The target is a nucleotide-binding universal stress protein of the UspA family from Carboxydocella.

Target sequence: MKKILVAVDGSRHSDKALKAVKDLLRLNDSLAITVLYVIDIPNNVLAHQAGEISPAVFEEQARINAETVLARARDFFRIDGFEVQTLSKYGHPATVICKVAEYEGYDMIVVGSRGLGAVKGLFMGSISSKVAHLAPCPVLIVK

Starting nanobody, numbered sequentially along the chain: QVQLQESGGGLVQPGGSLRLSCAASGTSISSLIIGWYRQAPGKERELVASIFRSGRIFYAESVEGRFTISRDNVKNTLYLQMNSLKPEDTAMYYCRDTITDSWGQGTQVTVSS

Folding the sequences together gives this model.
């Protein structure tokens, strides 16, 4: 096992996923870690109306937020001397996570059980459920 | 259980040198991810330098080129050679095993005219 993909969205649950990956690095510091943030732009934002935020402005804010989350993730690992790669991609999170894992040859996907994108009251987030179903490799779901 | 004991701290003038030692017991130092952290008054504890099981070394940008971390597997001891010391290097220095989150008691380094 050499390459691990951990997906994050800035939520408390994705922070727990980062902690679990750091624990794996403590056991084996040869692991190659990539932290992935998926930028998902909702269809209702794309259907811009007068007085609403334009798709271009929304996309810029989403991109800035992605960089903020990824920078914090790098700092979380670097405080203990671990270096990780970061990556952001556009699309539907579960689809993008599984495609990146397949096409880039990751050995494991790590995700939180829930995320910010889940509508309030959802038990296990729809993203983590879909990833567990569609993944081309083992999935660690961190509660 | 890993036990760690630091020594070698003291008062030095700017530009001076010190060598810190951390004696490990309870396990072989080569099986640890072991390093030096420091905490200045009123500041958060920060990683200074670390050495991994493989022998790979990490240095904080603020100390790179001035500090050298090493370990002696026969003596089971971690070292930090600190050269070209600056007032901002003043801190309590700790040895830490990252795997078990074990800390030594700390040794004070004070850089002052």
């Amino acid at each position: 096992m050499k390459k691990i993909l951990v997906a994050v969205d800035g939520s408390r649950h994705s922070d727990k996923a980062l902690k679990a990956v750091k624990d794996l690095l403590r056991l084996n510091d040869s692991l190659a870690i990539t932290v992935l943030y998926v930028i998902d732009i909702p269809n209702n934002v794309l259907a811009h109306q007068a007085g609403e935020i334009s798709p271009a402005v929304f996309e810029e804010q989403a991109r800035i937020n992605a960089e903020t989350v990824l920078a914090r993730a790098r700092d979380f690992f670097r405080i203990d001397g671990f270096e990780v790669q970061t990556l952001s991609k556009y699309g539907h999170p579960a689809t993008v996570i599984c495609k990146v894992a397949e096409y880039e040859g990751y050995d494991m996907i790590v995700v939180g059980s829930r995320g910010l994108g889940a509508v309030k009251g959802l038990f296990m987030g729809s993203i983590s459920s879909k990833v567990a179903h569609l993944a081309p490799c083992p999935v660690l779901i961190v509660k | 259980q890993v036990q760690l004991q630091e020594s070698g701290g003291g008062l030095v003038q700017p530009g001076g040198s010190l060598r810190l030692s951390c004696a490990a017991s309870g396990t072989s130092i080569s099986s640890l991810i072991i390093g030096w952290y420091r905490q200045a008054p009123g500041k958060e504890r920060e990683l200074v330098a670390s050495i991994f099981r493989s022998g790979r070394i990490f240095y904080a940008e603020s100390v790179e080129g001035r500090f050298t971390i090493s370990r002696d597997n026969v003596k089971n001891t971690l070292y930090l050679q600190m050269n070209s010391l600056k007032p901002e290097d003043t801190a309590m220095y700790y040895c830490r095993d990252t795997i078990t989150d074990s800390w030594g008691q700390g040794t004070q380094v004070t850089v002052s005219s």

All structures and effects on binding are computed predictions, and none has been checked by experiment.

## Design 1: F52V and I99L

Together, F52V in CDR2 and I99L in CDR3 are expected to help binding. V52 keeps the contacts with target D29 and F82 but gives up G81, while L99 rests against target R26, which I99 only grazes. Binder Y37 and S50 gain hydrogen bonds to the target backbone at I79 and G81, respectively, perhaps because valine leaves more room. Binder R96 no longer sits near the like-charged target R26, although binder I33 loses R26 and binder R53 loses its bond to target L27. Neither edit can be credited alone, and both enter the parent sequence.

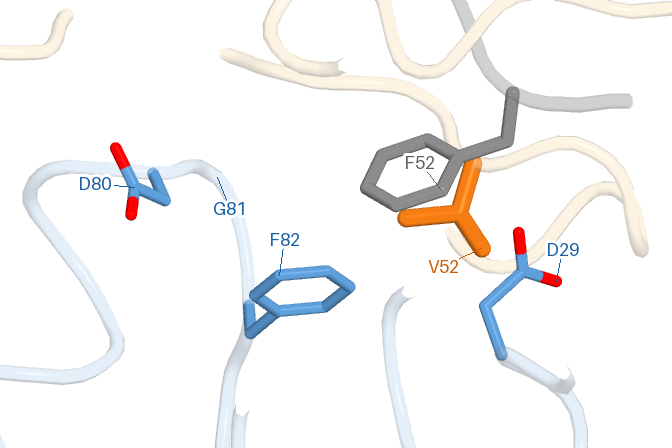
F52V beside target D29, D80, G81 and F82, with the old side chain gray, the new one orange and target residues blue. The close-ups each come from a single predicted structure, whose polar contacts are dashed; a bond that most other predictions lack is treated as absent in the text.

## Design 2: S54I

The CDR2 edit S54I is expected to make little difference. Serine hydrogen-bonds to target D29 and touches target S30, whereas isoleucine lies against both without those bonds. Added packing may offset the lost polar interactions. The parent sequence keeps S54.

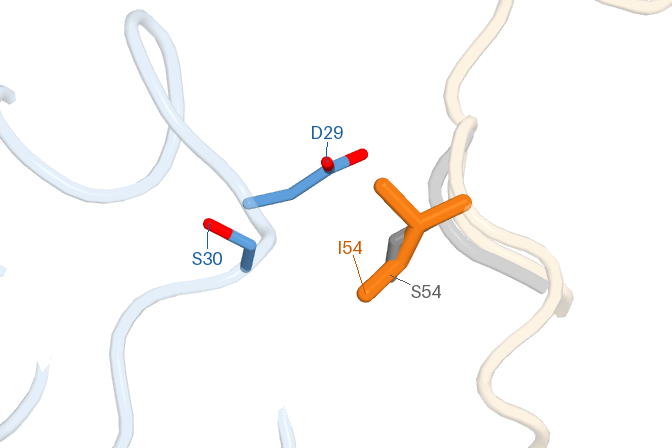
S54I next to target D29 and S30.

## Design 3: F58N and T98H

Combining F58N in CDR2 with T98H in CDR3 is expected to hurt greatly. In the parent sequence, F58 contacts target E83, and T98 sits against target D80 and hydrogen-bonds to its backbone. The variant cannot be placed reliably on the target, so its contacts are unknown. Neither edit is kept.

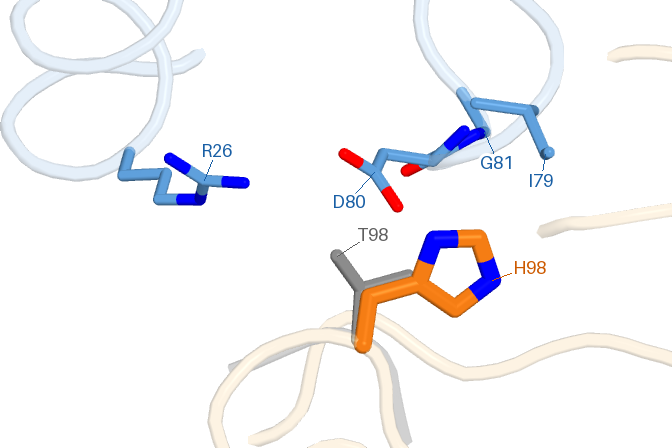
T98H with target R26, I79, D80 and G81.

## Design 4: T98H

On its own, T98H is also expected to hurt severely, and it is discarded. No dependable binding mode emerges. The histidine ring may be too large for the place beside target D80 where threonine reaches the backbone. This edit could account for the previous result, leaving the effect of F58N unresolved.

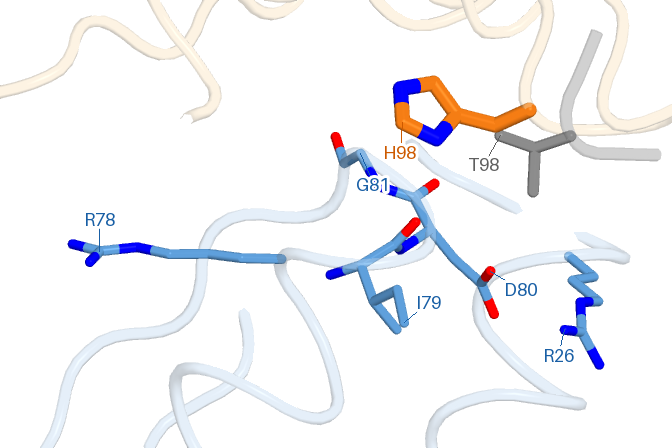
T98H among target R26, R78, I79, D80 and G81.

## Design 5: L99E

L99E is expected to hurt substantially. Leucine lies against target R26, and although glutamate could in principle pair with arginine, the modeled complex becomes uncertain. The contact may depend on nonpolar packing along the arginine side chain. L99 stays.

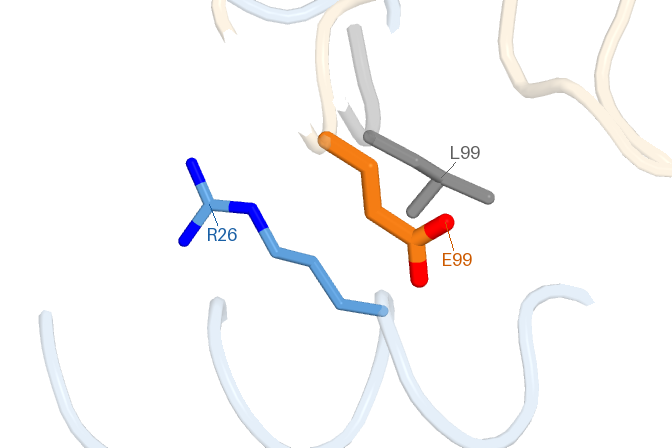
L99E beside target R26.

## Design 6: S30M

In the binder's CDR1, S30M is expected to help, and it joins the parent sequence. Neither serine nor methionine makes a persistent target contact, so local contacts do not explain the gain. Elsewhere, binder I33 meets target D29 and binder E61 forms a salt bridge with target R78, suggesting an indirect effect.

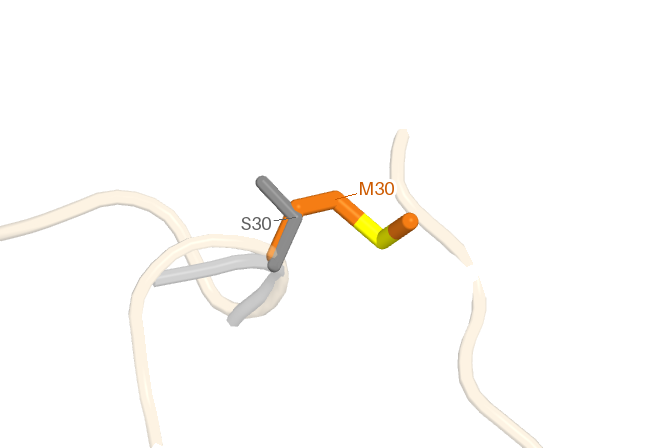
The binder edit S30M, with no target residue near enough to be drawn.

## Design 7: R56L

The CDR2 edit R56L is expected to hurt considerably and is dropped. Arginine hydrogen-bonds to the backbone of target L31, which a leucine side chain cannot do. The variant's placement is unresolved, possibly because this long polar side chain helps hold CDR2 against the target loop.

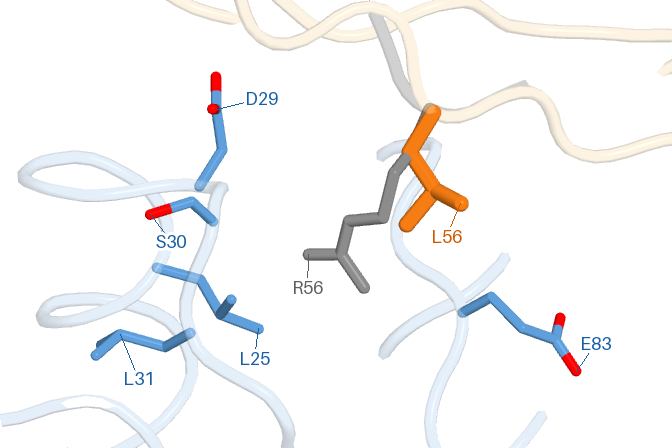
R56L with target L25, D29, S30, L31 and E83.

## Design 8: R53W

R53W, also in CDR2, is expected to hurt markedly. R53 hydrogen-bonds to the backbone of target R26 and engages target D29 through a salt bridge, packing and a backbone hydrogen bond. Tryptophan yields no trustworthy arrangement, plausibly because its rigid, neutral ring cannot reproduce that network. Arginine is retained.

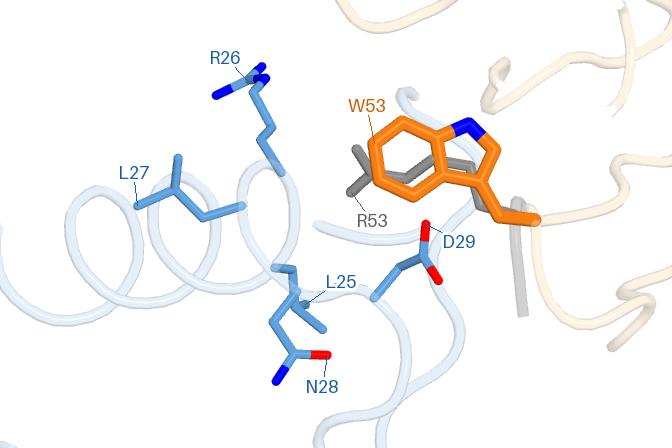
R53W laid onto the parent sequence's pose, beside target L25 through D29.

## Design 9: R96F

In CDR3, R96F is expected to hurt greatly and is not adopted. Arginine forms a salt bridge with target D80 and a hydrogen bond to the backbone of target I79. The new contacts cannot be assigned, but a bulky aromatic ring may fit poorly against these polar groups.

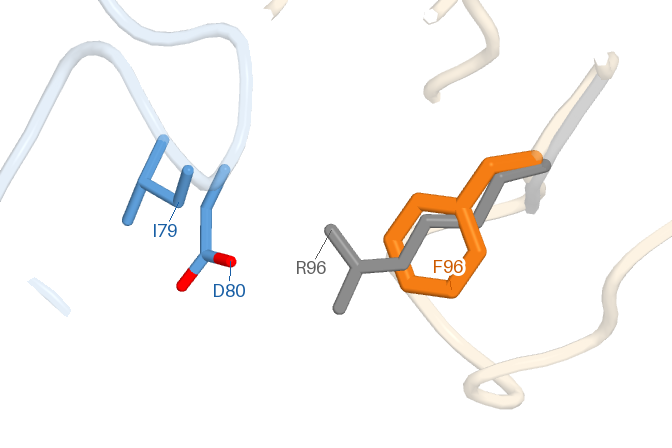
R96F near target I79 and D80.

## Design 10: R53G

Removing the side chain with R53G is expected to hurt severely. Glycine cannot supply the salt bridge to target D29 or reach the backbone of target R26, and the complex is poorly defined. Losses with both a large and a minimal replacement suggest that arginine's chemistry matters here. R53 remains.

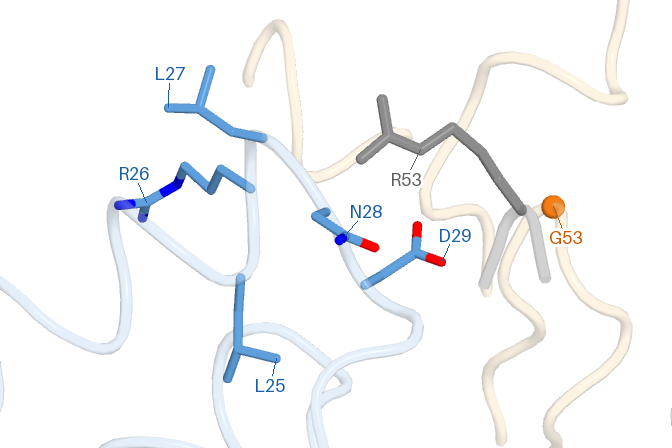
R53G superimposed on the parent sequence's pose, with target L25 through D29.

## Design 11: S54P and L99F

The pair S54P and L99F is expected to hurt substantially and is set aside. No reliable structure shows what replaces the bonds from S54 to target D29 or the contact of L99 with target R26. Proline lacks a backbone hydrogen-bond donor and phenylalanine adds bulk, so either could be responsible.

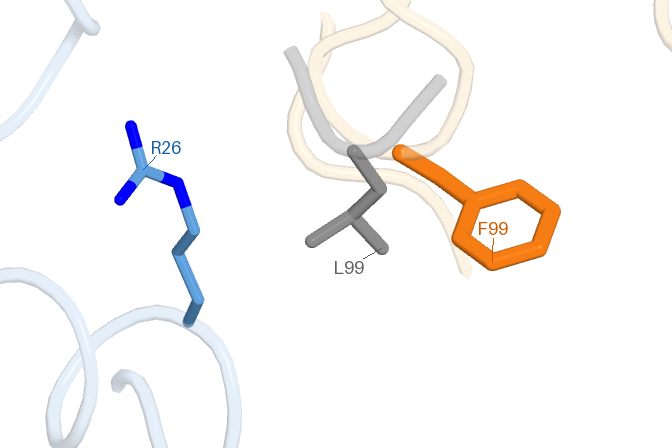
L99F laid onto the parent sequence's pose, next to target R26.

## Design 12: F58L and R96G

F58L with R96G is expected to leave binding about the same. L58 keeps the contacts with target R78 and E83 and adds G81, while G96 loses the bonds to target I79 and D80. Binder R56 and Y59 gain interactions, and binder I33, S50 and E61 lose some. Gains and losses may cancel, and the D80 salt bridge appears dispensable in this setting. The parent sequence is unchanged.

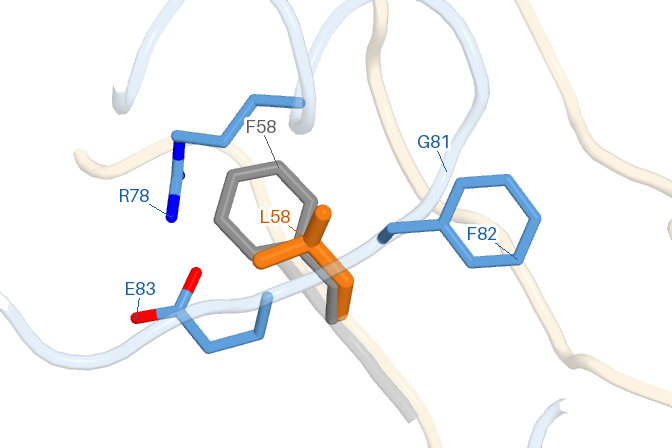
F58L with target R78, G81, F82 and E83.

## Design 13: V52S and S54A

Making V52S and S54A together is expected to hurt heavily, and neither is kept. The binder's position becomes uncertain. Serine offers less nonpolar surface than V52 presents to target D29 and F82, and alanine lacks the hydroxyl that bonds to D29. The tolerance of S54I points tentatively to V52S, but neither edit is isolated.

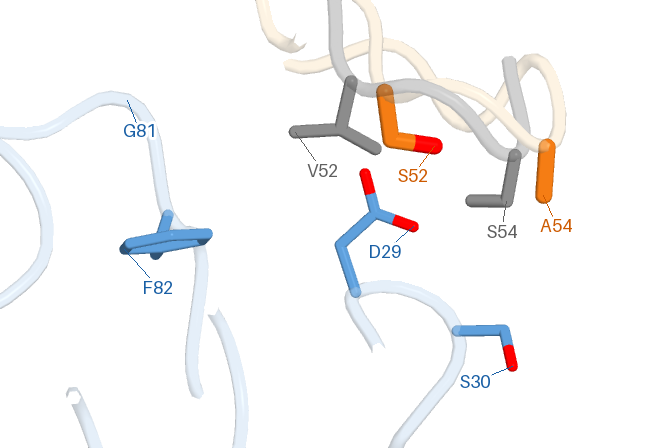
V52S and S54A beside target D29, S30, G81 and F82.

## Design 14: S54T and R96E

S54T combined with R96E is expected to hurt sharply, and both are dropped. The variant has no well-defined pose. Glutamate could repel target D80, the partner of R96, while threonine's extra methyl group could disturb the fit of position 54 against target D29 and S30. Their contributions cannot be separated.

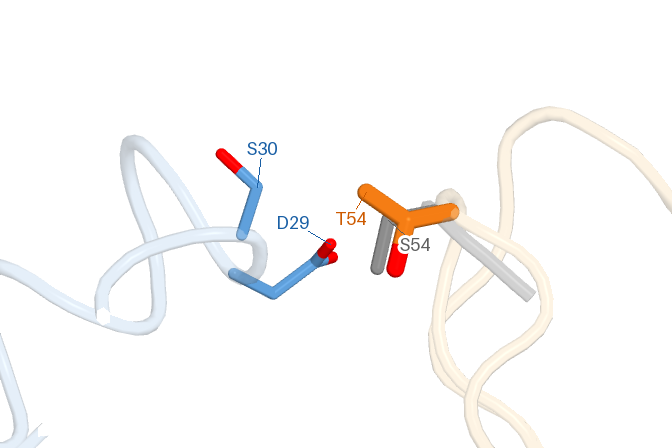
S54T overlaid on the parent sequence's pose, near target D29 and S30.

## Design 15: F58L

F58L alone is expected to help, and it enters the parent sequence. Leucine again adds target G81 to the contacts with R78 and E83. The backbone of binder Y59 gains a hydrogen bond to R78, and binder R56 settles against target S30. Binder S50 loses its packing with G81, and binder E61 its salt bridge to R78. Leucine may follow this surface better than a flat ring does. Comparison with design 12 implies that R96G cancels the benefit.

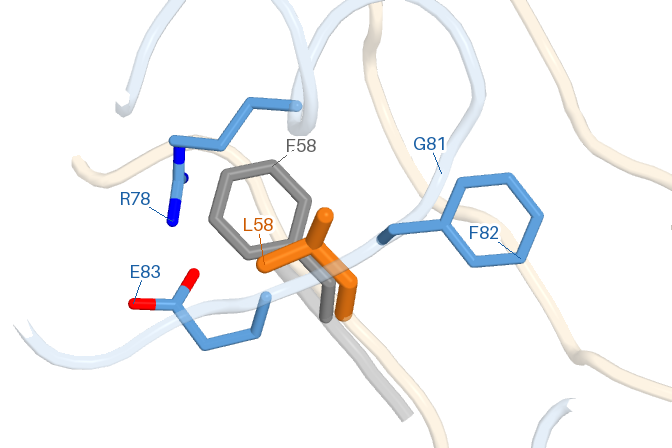
F58L amid target R78, G81, F82 and E83.

## Design 16: L58H

L58H is expected to hurt greatly, so L58 stays. Histidine still touches target R78 and E83 but loses G81. The bond from binder Y59 to R78 also disappears, although binder S50 regains its packing with G81. Because phenylalanine makes similar contacts, the size of the loss may reflect the cost of partly burying a polar ring.

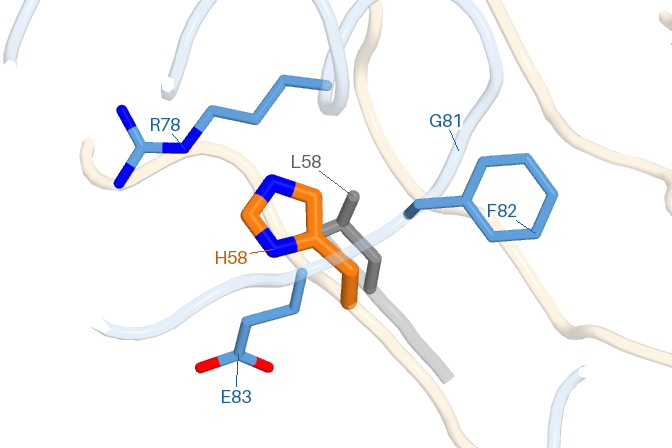
L58H beside target R78, G81, F82 and E83.

## Final design and target preferences

The best sequence is design 15, which carries S30M, F52V, F58L and I99L. Together these edits are expected to help greatly relative to the start, and the interface is predicted with moderate confidence.

Final nanobody: QVQLQESGGGLVQPGGSLRLSCAASGTSIMSLIIGWYRQAPGKERELVASIVRSGRILYAESVEGRFTISRDNVKNTLYLQMNSLKPEDTAMYYCRDTLTDSWGQGTQVTVSS

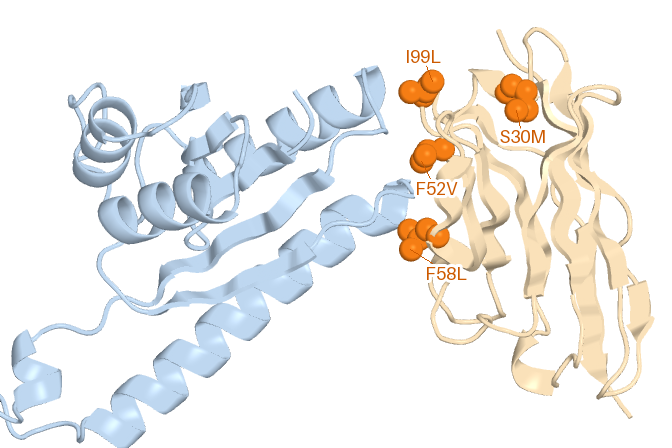
The final complex, with the target pale blue, the binder pale orange and side chains that differ from the start as orange spheres.

The predictions favor a binder that holds two target segments, R26 to L31 and R78 to E83, with hydrogen bonds to their backbone and an arginine opposite each aspartate. On the first, binder R53 pairs with target D29 and binder R56 reaches the backbone of target S30 and L31. On the second, binder Y37, S50 and the compact T98 bond to the backbone, while R96 adds a useful but apparently nonessential salt bridge to target D80.

Around these polar contacts, aliphatic binder side chains are favored: V52 against target D29 and F82, L58 against target R78, G81 and E83, and L99 against target R26. Binder M30 is preferred for unclear reasons, and position 54 accepts serine or isoleucine. The predictions argue against tryptophan or glycine at binder position 53, leucine at 56, histidine at 58 or 98, phenylalanine at 96 and glutamate at 99.